User: I have an antibody Fv, VH plus VL, and its target, the bacterial toxin CcdB, which poisons DNA gyrase. Residues are numbered sequentially along each chain.
Target sequence: MSQFDVYRNPSVKSNPLWPYYLIIQHDYFEDLSTRLVVPLVSKNDLSLNQKRITPLVNVNGADYYVFTPAMTFLDAKKINKMDFVCNVTASRSEIISAFDALLTNT
Starting VH and VL: VH: QVQLQQSGPEDVKPGASVKISCKASGYSLTDSNYSLNWVKQSPGKGLEWLAHIESDGEIGYNPSLKSRATLTVDKSSSTVYLELRSLTSEDSSVYYCARLPPADSPTGESYWGQGTTVTVSS VL: DIVMTQTPSSLPVSLGDQASISCRSSQSFEGLLAGFLVEWYLQKPGQSPKLLIYKASNRASGVPDRFSGSGSGTDFTLKISRVEAEDLGIYYCFQPLFKPFTFGAGTKLELK

Structure prediction before any mutation:
Amino acid sequence: MSQFDVYRNPSVKSNPLWPYYLIIQHDYFEDLSTRLVVPLVSKNDLSLNQKRITPLVNVNGADYYVFTPAMTFLDAKKINKMDFVCNVTASRSEIISAFDALLTNT
Amino acid sequence: QVQLQQSGPEDVKPGASVKISCKASGYSLTDSNYSLNWVKQSPGKGLEWLAHIESDGEIGYNPSLKSRATLTVDKSSSTVYLELRSLTSEDSSVYYCARLPPADSPTGESYWGQGTTVTVSS
Amino acid sequence: DIVMTQTPSSLPVSLGDQASISCRSSQSFEGLLAGFLVEWYLQKPGQSPKLLIYKASNRASGVPDRFSGSGSGTDFTLKISRVEAEDLGIYYCFQPLFKPFTFGAGTKLELK
């Protein structure tokens, strides 16, 4: 699993709201037992006001908000490789800019 | 100050169309922090969200409208219009325009127009 | 569509009573999204609705501290610690997150 990998959310309670999540942790720190992750939420289903901190990524032909305010961590051993969907490294600049905005207002 | 001023009451016959307006003052319709909503209230019933336009021009409709509605904007007059077509007696209601807080709002503000009564009678 | 179920539909009170209104969502919202999904509105007779609570528990500007909101997951509550005459009217819960956005059916707070 690598930075900007997208995985399916396996939780039946929460996957209707956010069907995927995104790994934001840099690969240099891959030996840590945890991964920093961010939910992906469907653009077509939601109305968000603070779009500067919720950039879009495309997953399987549909647009999703990178919902940075809900950043959390997962136990790395609980991330199942069979849930891997795609990698969105092409959107790195927008994703990092959203965290800069959230963390420092820059 | 934010104010939403709606057009006056409409008396129409079944099958007709009506176009009601909401003029916004004290804020820009293109301000990225705001969207404008239409909300229906039938006599003795609750509130139903109908449609919105976001600051980027994206328009959303409640499927309950069954494609009978068109929301348009005149940016030069800061006025939003809702056109309702093929009216029935079930469309007799008060229609509000409103600026409502989105789910991720950093502040809790709402502004509502005074309401527009539409009466559909034969 | 997310259904917001309000109970009770009518709540008769005496002035000074505590009042409690429930709103249940047809879909559970867990984790850091809890509390973003529910707003509470009061509509007094002859007036447009007015926002009381946003993000489940935050009072809107100018709303007295006798109003409080709470809840998580599917279950949300509005409480009024001491009902005053100006509090009478119809209360609506609202979820502003999923399209189409949806209101509860309303709770009429009225004198006994």
How does this design sit on the target?

Model: Nothing here was tested at the bench; the structures and every effect on binding are a model's predictions. In the modelled pose, VH lies over the target's loop around Ser47 to Lys51. VH Glu54 and Asp56 form salt bridges with target Lys51, and the VH Asp104 side chain hydrogen-bonds to the backbone of target Asn49 and Gln50. VL brings greasy side chains: Leu32, Leu33 and Phe36 near target Phe67 and Ala70, and Leu97 and Phe98 on target Leu46. This is the first reference, and each step is compared with the best design so far.

User: Can asparagine in place of VH Ser32, with threonine in place of VL Leu33 and proline in place of VL Lys99, be regarded as beneficial for engagement of the target?

Model: No, the combination is predicted to be strongly detrimental, so the reference stays. VL Lys99, in CDR-L3, had paired backbone to backbone with target Asp45, and VL Leu33, in CDR-L1, had packed on target Phe67. With the mutations, the model finds no placement it trusts, so there are no new contacts to read. Proline's limited backbone hydrogen bonding may contribute, but the three changes are not separated.

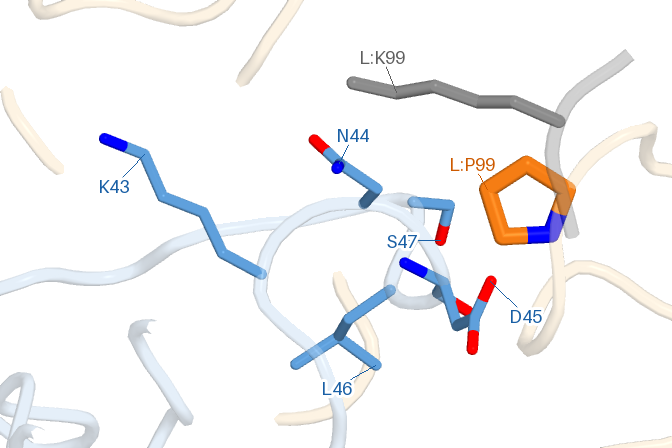
Proline in place of VL Lys99 near target Asp45, Leu46 and Ser47, with the old side chain gray, the new one orange and the target blue. These views use one predicted model apiece and draw its polar contacts as dashes; the text counts only contacts that most of the models share.

User: I wonder if you could help me understand the effect of tyrosine in place of VL Lys99 on how well the binder recognises the target.

Model: Recognition is predicted to improve, and this mutation enters the reference. Tyr99 keeps the backbone pairing with target Asp45 and the packing on Asp45 and Ser47, and adds target Leu46. An aromatic ring probably suits that greasy neighbour better than a charged chain does.

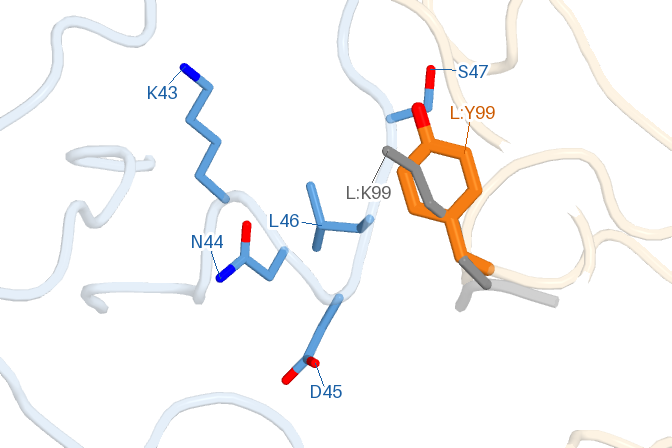
Tyrosine in place of VL Lys99, beside target Asp45, Leu46 and Ser47.

User: If isoleucine replaced VH Glu54, alanine VH Pro102 and glutamine VL Glu30, would the complex with the target be more or less stable?

Model: More stable, by prediction, and all three are carried forward. In CDR-H2, Glu54 gives up its hydrogen bond to target Ser47 and its salt bridge with target Lys51; Ile54 packs on Ser47 instead. Ala102, in CDR-H3, still touches target Asn49, and Gln30, in CDR-L1, makes only faint contact. VH Glu58 now forms a salt bridge with Lys51, which may make up for the lost charge. No single mutation can claim the gain.

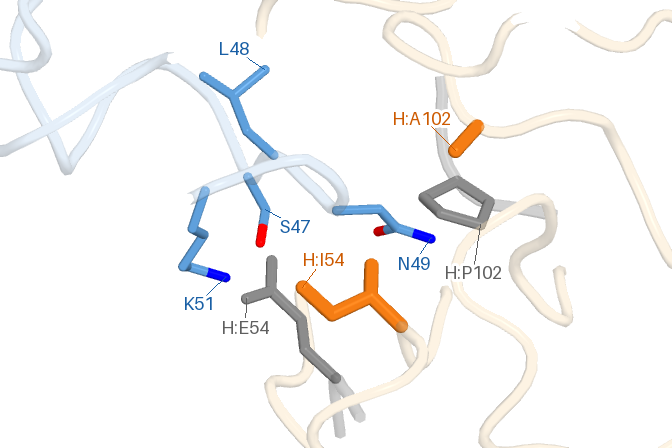
Isoleucine in place of VH Glu54 and alanine in place of VH Pro102, near target Ser47, Asn49 and Lys51.

User: Can you tell me, please, whether binding to the target gets worse or better with glutamine in place of VH Asp104?

Model: Worse, most likely, according to the model, and the reference is unchanged. Asp104, in CDR-H3, packs on target Leu48, Asn49 and Gln50, and its side chain bonds to the backbone of the last two. Gln104 keeps only the Gln50 contacts. The longer, uncharged side chain seems a poorer match here, and as the only mutation it accounts for the loss.

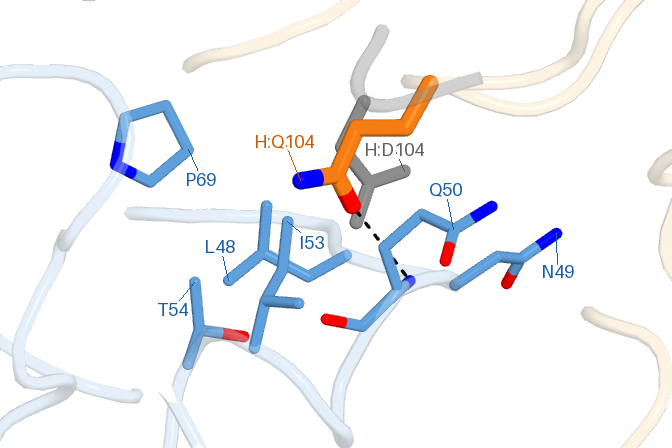
Glutamine in place of VH Asp104, near target Leu48, Asn49 and Gln50.

User: Can glycine in place of VL Phe98 be regarded as beneficial for engagement of the target?

Model: No, it is predicted to be severely detrimental, and it is not kept. Phe98, in CDR-L3, packs on target Leu17, Val41 and Leu46. Glycine has no side chain to fill that greasy patch, which probably explains the drop. VL Leu32 picks up target Pro39 and Val41, evidently not enough to compensate.

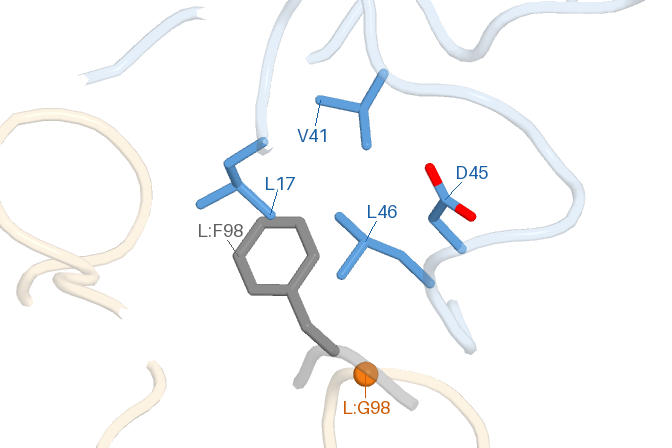
Glycine in place of VL Phe98, near target Leu17, Val41 and Leu46.

User: I wonder if you could help me understand the effect of serine in place of VH Tyr34 and isoleucine in place of VL Leu97 on how well the binder recognises the target.

Model: Recognition is expected to suffer, so the reference stands. In CDR-H1, the backbone bond from position 34 to target Asn49 disappears. In CDR-L3, Leu97 had packed on target Leu46 and Phe67, while Ile97 makes only faint contacts. Either change could be responsible; the step does not separate them.

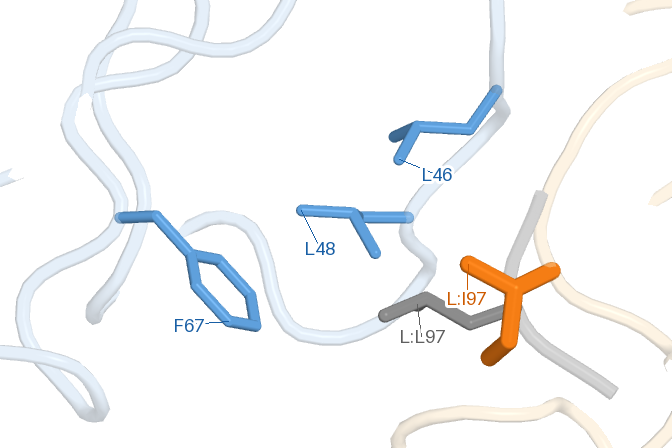
Isoleucine in place of VL Leu97, near target Leu46 and Phe67.

User: If glutamate replaced VL Gln27 and alanine VL Leu33, would the complex with the target be more or less stable?

Model: About equally stable, the model suggests, and the reference is kept. Both sit in CDR-L1. Glu27 still packs on target Leu17 but leaves Pro16, and the smaller Ala33 loses target Phe67 and Ala70. New contacts from VL Leu32, Phe36 and Tyr99 may offset this.

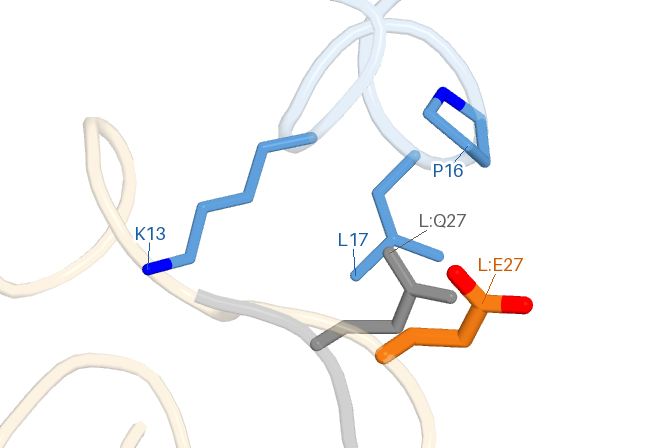
Glutamate in place of VL Gln27, near target Pro16 and Leu17.

User: Can you tell me, please, whether binding to the target gets worse or better with serine in place of VH Tyr34, valine in place of VH Ile54 and isoleucine in place of VL Leu97?

Model: Worse, most likely, in the model's view, and none is adopted. This time Ser34 keeps the backbone bond to target Asn49. Val54 shifts from target Ser47 to Asn49, and Ile97 again touches its surroundings only faintly. VL Gln27 and Phe29 also lose target Leu17. The cause cannot be pinned to one mutation.

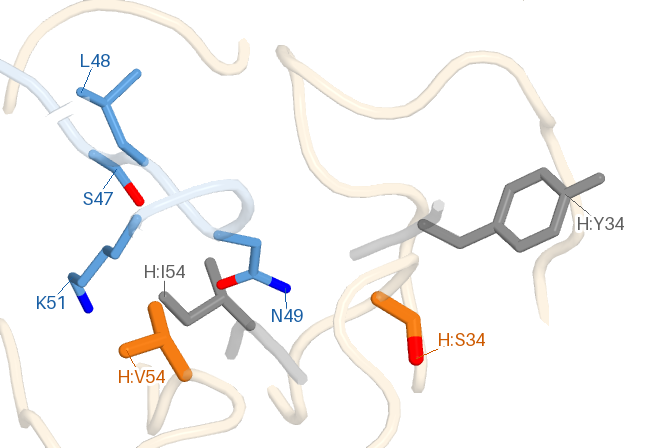
Valine in place of VH Ile54 and serine in place of VH Tyr34, near target Ser47 and Asn49.

User: Can histidine in place of VH Asp104, together with tryptophan in place of VL Leu33, be regarded as beneficial for engagement of the target?

Model: No, the pair is predicted to be detrimental, and the reference holds. His104 drops the bonds to the backbone of target Asn49 and Gln50 and packs on target Phe67. Trp33 moves from Phe67 and Ala70 to target Pro69. Losing the acidic side chain at 104 probably hurts, as with glutamine, though tryptophan's share is unknown.

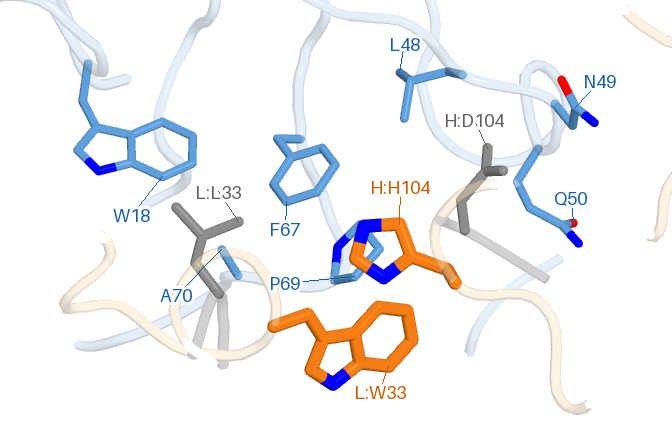
Histidine in place of VH Asp104 and tryptophan in place of VL Leu33, near target Asn49, Gln50, Phe67 and Pro69.

User: I wonder if you could help me understand the effect of tyrosine in place of VH Ser55 on how well the binder recognises the target.

Model: Recognition looks essentially the same in the prediction, so Ser55 stays. In CDR-H2, the larger Tyr55 packs on target Asn49, where serine had made only slight contact. Meanwhile VL Phe29 loses target Leu17, which may cancel the benefit.

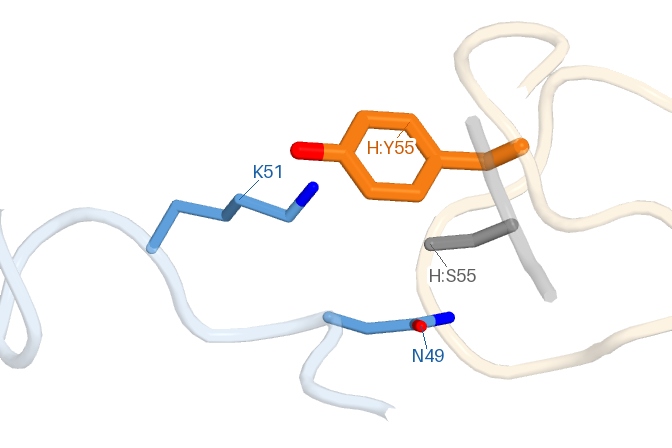
Tyrosine in place of VH Ser55, near target Asn49 and Lys51.

User: If lysine replaced VH Pro106, would the complex with the target be more or less stable?

Model: About equally stable, as modelled, and the mutation is not taken up. Pro106, in CDR-H3, had only a faint contact with target Gln50, and Lys106 has no lasting one. A position this marginal probably has little to lose.

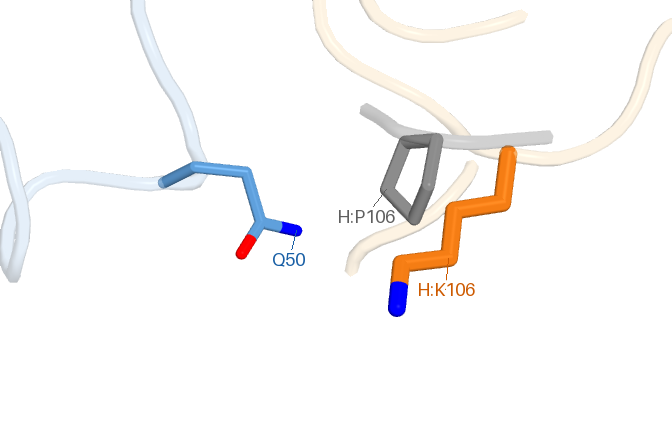
Lysine in place of VH Pro106, near target Gln50.

User: Can you tell me, please, whether binding to the target gets worse or better with leucine in place of VH Asp31?

Model: Worse, most likely, on the model's ranking, and Asp31 remains. This CDR-H1 residue had only a slight contact with target Asn49, which leucine loses. That is too little to explain the result.

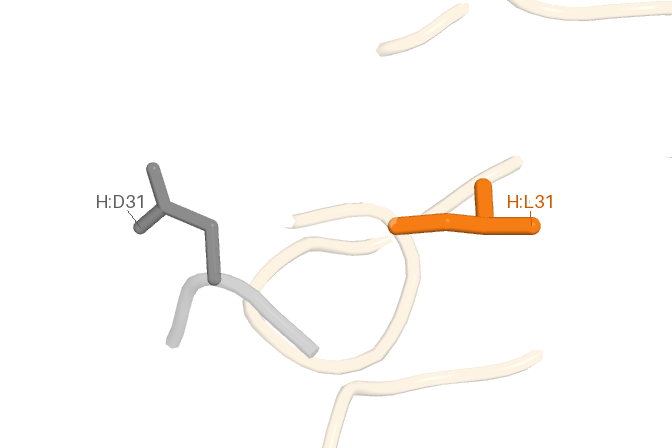
Leucine in place of VH Asp31, with the old binder laid onto the new pose and no target residue close enough to be drawn.

User: Can glutamine in place of VH Ser32, asparagine in place of VH Ser55 and histidine in place of VH Asp104 be regarded as beneficial for engagement of the target?

Model: No, together they are predicted to be heavily detrimental, and the reference does not move. Position 32 keeps its backbone bond to target Asn49 but loses the one to Gln50, while Asn55 packs on Asn49. His104 again trades its backbone-directed bonds for target Phe67. That trade is a plausible cause, but not an isolated one.

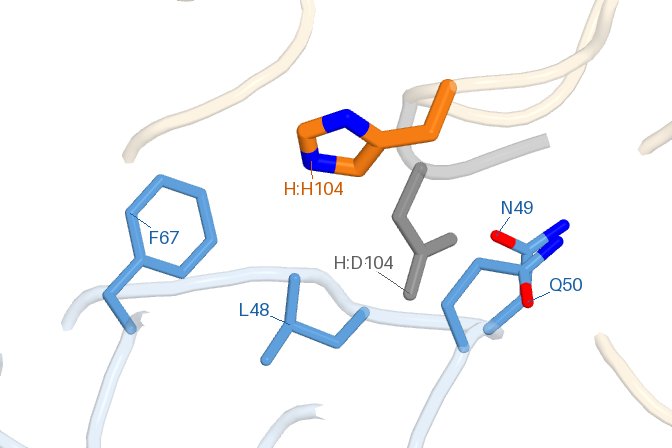
Histidine in place of VH Asp104, near target Asn49, Gln50 and Phe67.

User: I wonder if you could help me understand the effect of aspartate in place of VH Ser35, tyrosine in place of VL Gly31, aspartate in place of VL Leu37 and serine in place of VL Leu97 on how well the binder recognises the target.

Model: Recognition is predicted to improve, and all four join the reference. In CDR-H1, Asp35 gains a hydrogen bond to target Asn49. In CDR-L1, Tyr31 packs on target Asn9, Ser14, Trp18 and Pro39, where glycine touched nothing; Asp37 makes no contact. In CDR-L3, Ser97 gives up packing on Leu46 and Phe67 but pairs backbone to backbone with target Ser47. Tyr31's broad aromatic surface probably helps, though the four are not separated.

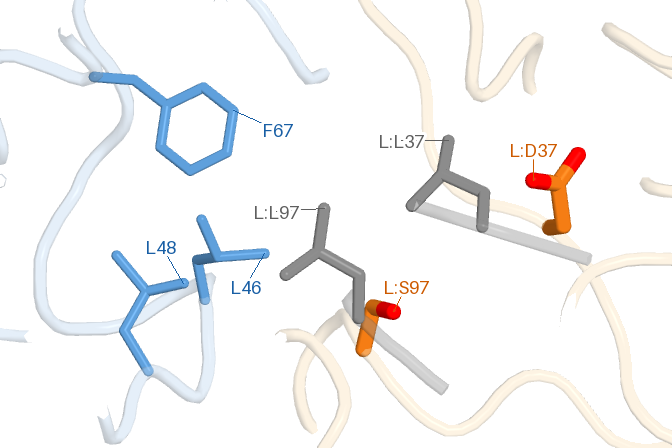
Serine in place of VL Leu97 and aspartate in place of VL Leu37, near target Leu46 and Phe67.

User: If glycine replaced VH Asn33 and serine VL Gly35, would the complex with the target be more or less stable?

Model: More stable, the model predicts, and both are carried forward. Neither position, in CDR-H1 or CDR-L1, touches the target before or after. VL Ser28 gains target Ser14, while VH Glu58 loses its salt bridge with target Lys43. These contacts do not account for the gain.

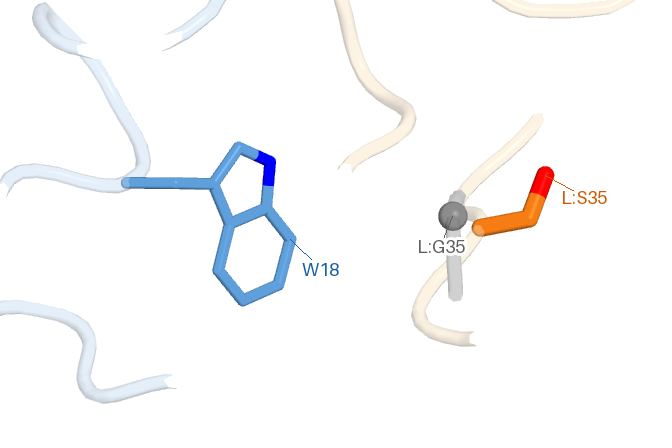
Serine in place of VL Gly35, near target Trp18.

User: Can you tell me, please, whether binding to the target gets worse or better with aspartate in place of VH Glu109?

Model: Most likely neither, by the model's estimate, so Glu109 stays. It lies in CDR-H3 away from the target, and the shorter aspartate keeps the same charge, so little change is unsurprising.

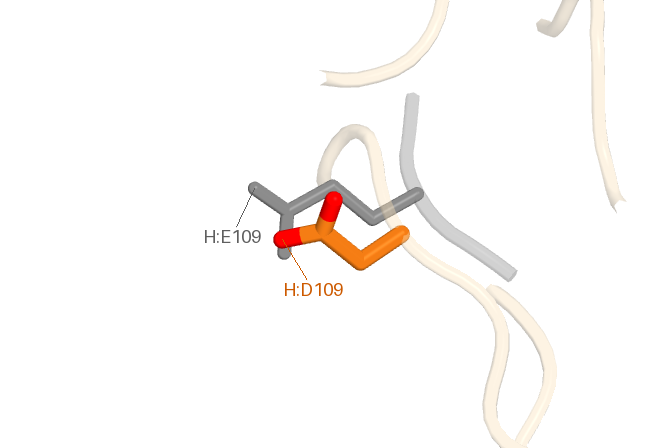
Aspartate in place of VH Glu109, with no target residue close enough to be drawn.

User: Can asparagine in place of both VH Ser55 and VH Asp104, with proline in place of VL Tyr31, be regarded as beneficial for engagement of the target?

Model: No, the trio is predicted to be severely detrimental, and the reference is retained. Asn55 loses both of serine's hydrogen bonds to target Asn49, though it packs there. Asn104, similar in size to aspartate but uncharged, has no lasting contact. Pro31 keeps target Trp18 and Pro39 but loses Asn9, Ser14 and Tyr21. The blame cannot be divided.

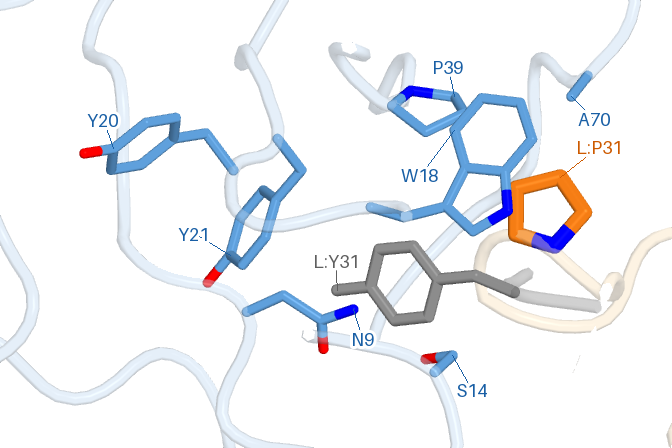
Proline in place of VL Tyr31, near target Asn9, Ser14, Trp18, Tyr21 and Pro39.

User: I wonder if you could help me understand the effect of arginine in place of VL Leu33 and asparagine in place of VL Ser97 on how well the binder recognises the target.

Model: Recognition is predicted to suffer, and neither is adopted. Arg33 still packs on target Ala70 and Thr72, but Asn97 loses the backbone pairing with target Ser47, and VL Phe101 loses Ser47 too. A charged chain in a largely greasy area may also cost something; the two effects are not separated.

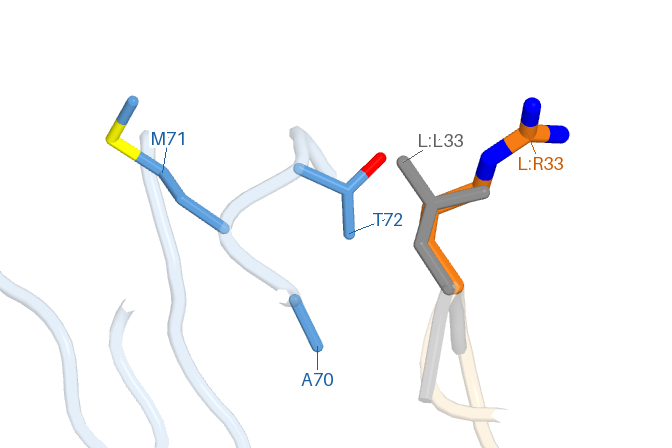
Arginine in place of VL Leu33, near target Ala70 and Thr72.

User: Which design is best overall, and what does this target want from a binder?

Model: The best is the reference with glycine at VH 33 and serine at VL 35, on top of the earlier accepted mutations. It is predicted to be far better than the start.
Final VH and VL: VH: QVQLQQSGPEDVKPGASVKISCKASGYSLTDSGYDLNWVKQSPGKGLEWLAHIISDGEIGYNPSLKSRATLTVDKSSSTVYLELRSLTSEDSSVYYCARLPAADSPTGESYWGQGTTVTVSS VL: DIVMTQTPSSLPVSLGDQASISCRSSQSFQYLLASFDVEWYLQKPGQSPKLLIYKASNRASGVPDRFSGSGSGTDFTLKISRVEAEDLGIYYCFQPSFYPFTFGAGTKLELK

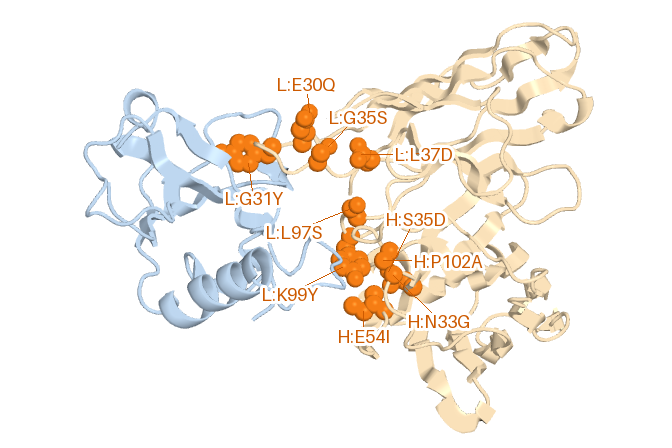
The whole final complex, with the target pale blue, the binder pale orange and the side chains that differ from the start as orange spheres.

The predictions favor these choices. Keep aspartate at VH 104, reaching the backbone of target Asn49 and Gln50: glutamine alone is worse, and histidine and asparagine appear only in losing combinations. Keep a large aromatic at VL 98 for target Leu17 and Leu46, and avoid glycine. Tyrosine at VL 99 beats lysine, while proline there came with a collapse shared by other mutations. Acidic VH Asp56 and Glu58 suit target Lys51, and Glu54 proved dispensable in a combined step. Tyrosine at VL 31 and serine at VL 97 look favorable, but arrived together. VL 33 tolerates alanine alongside another mutation, so its leucine seems less critical. Finally, contact is not everything: VH Asp31 barely meets the target, yet leucine there is predicted to weaken binding.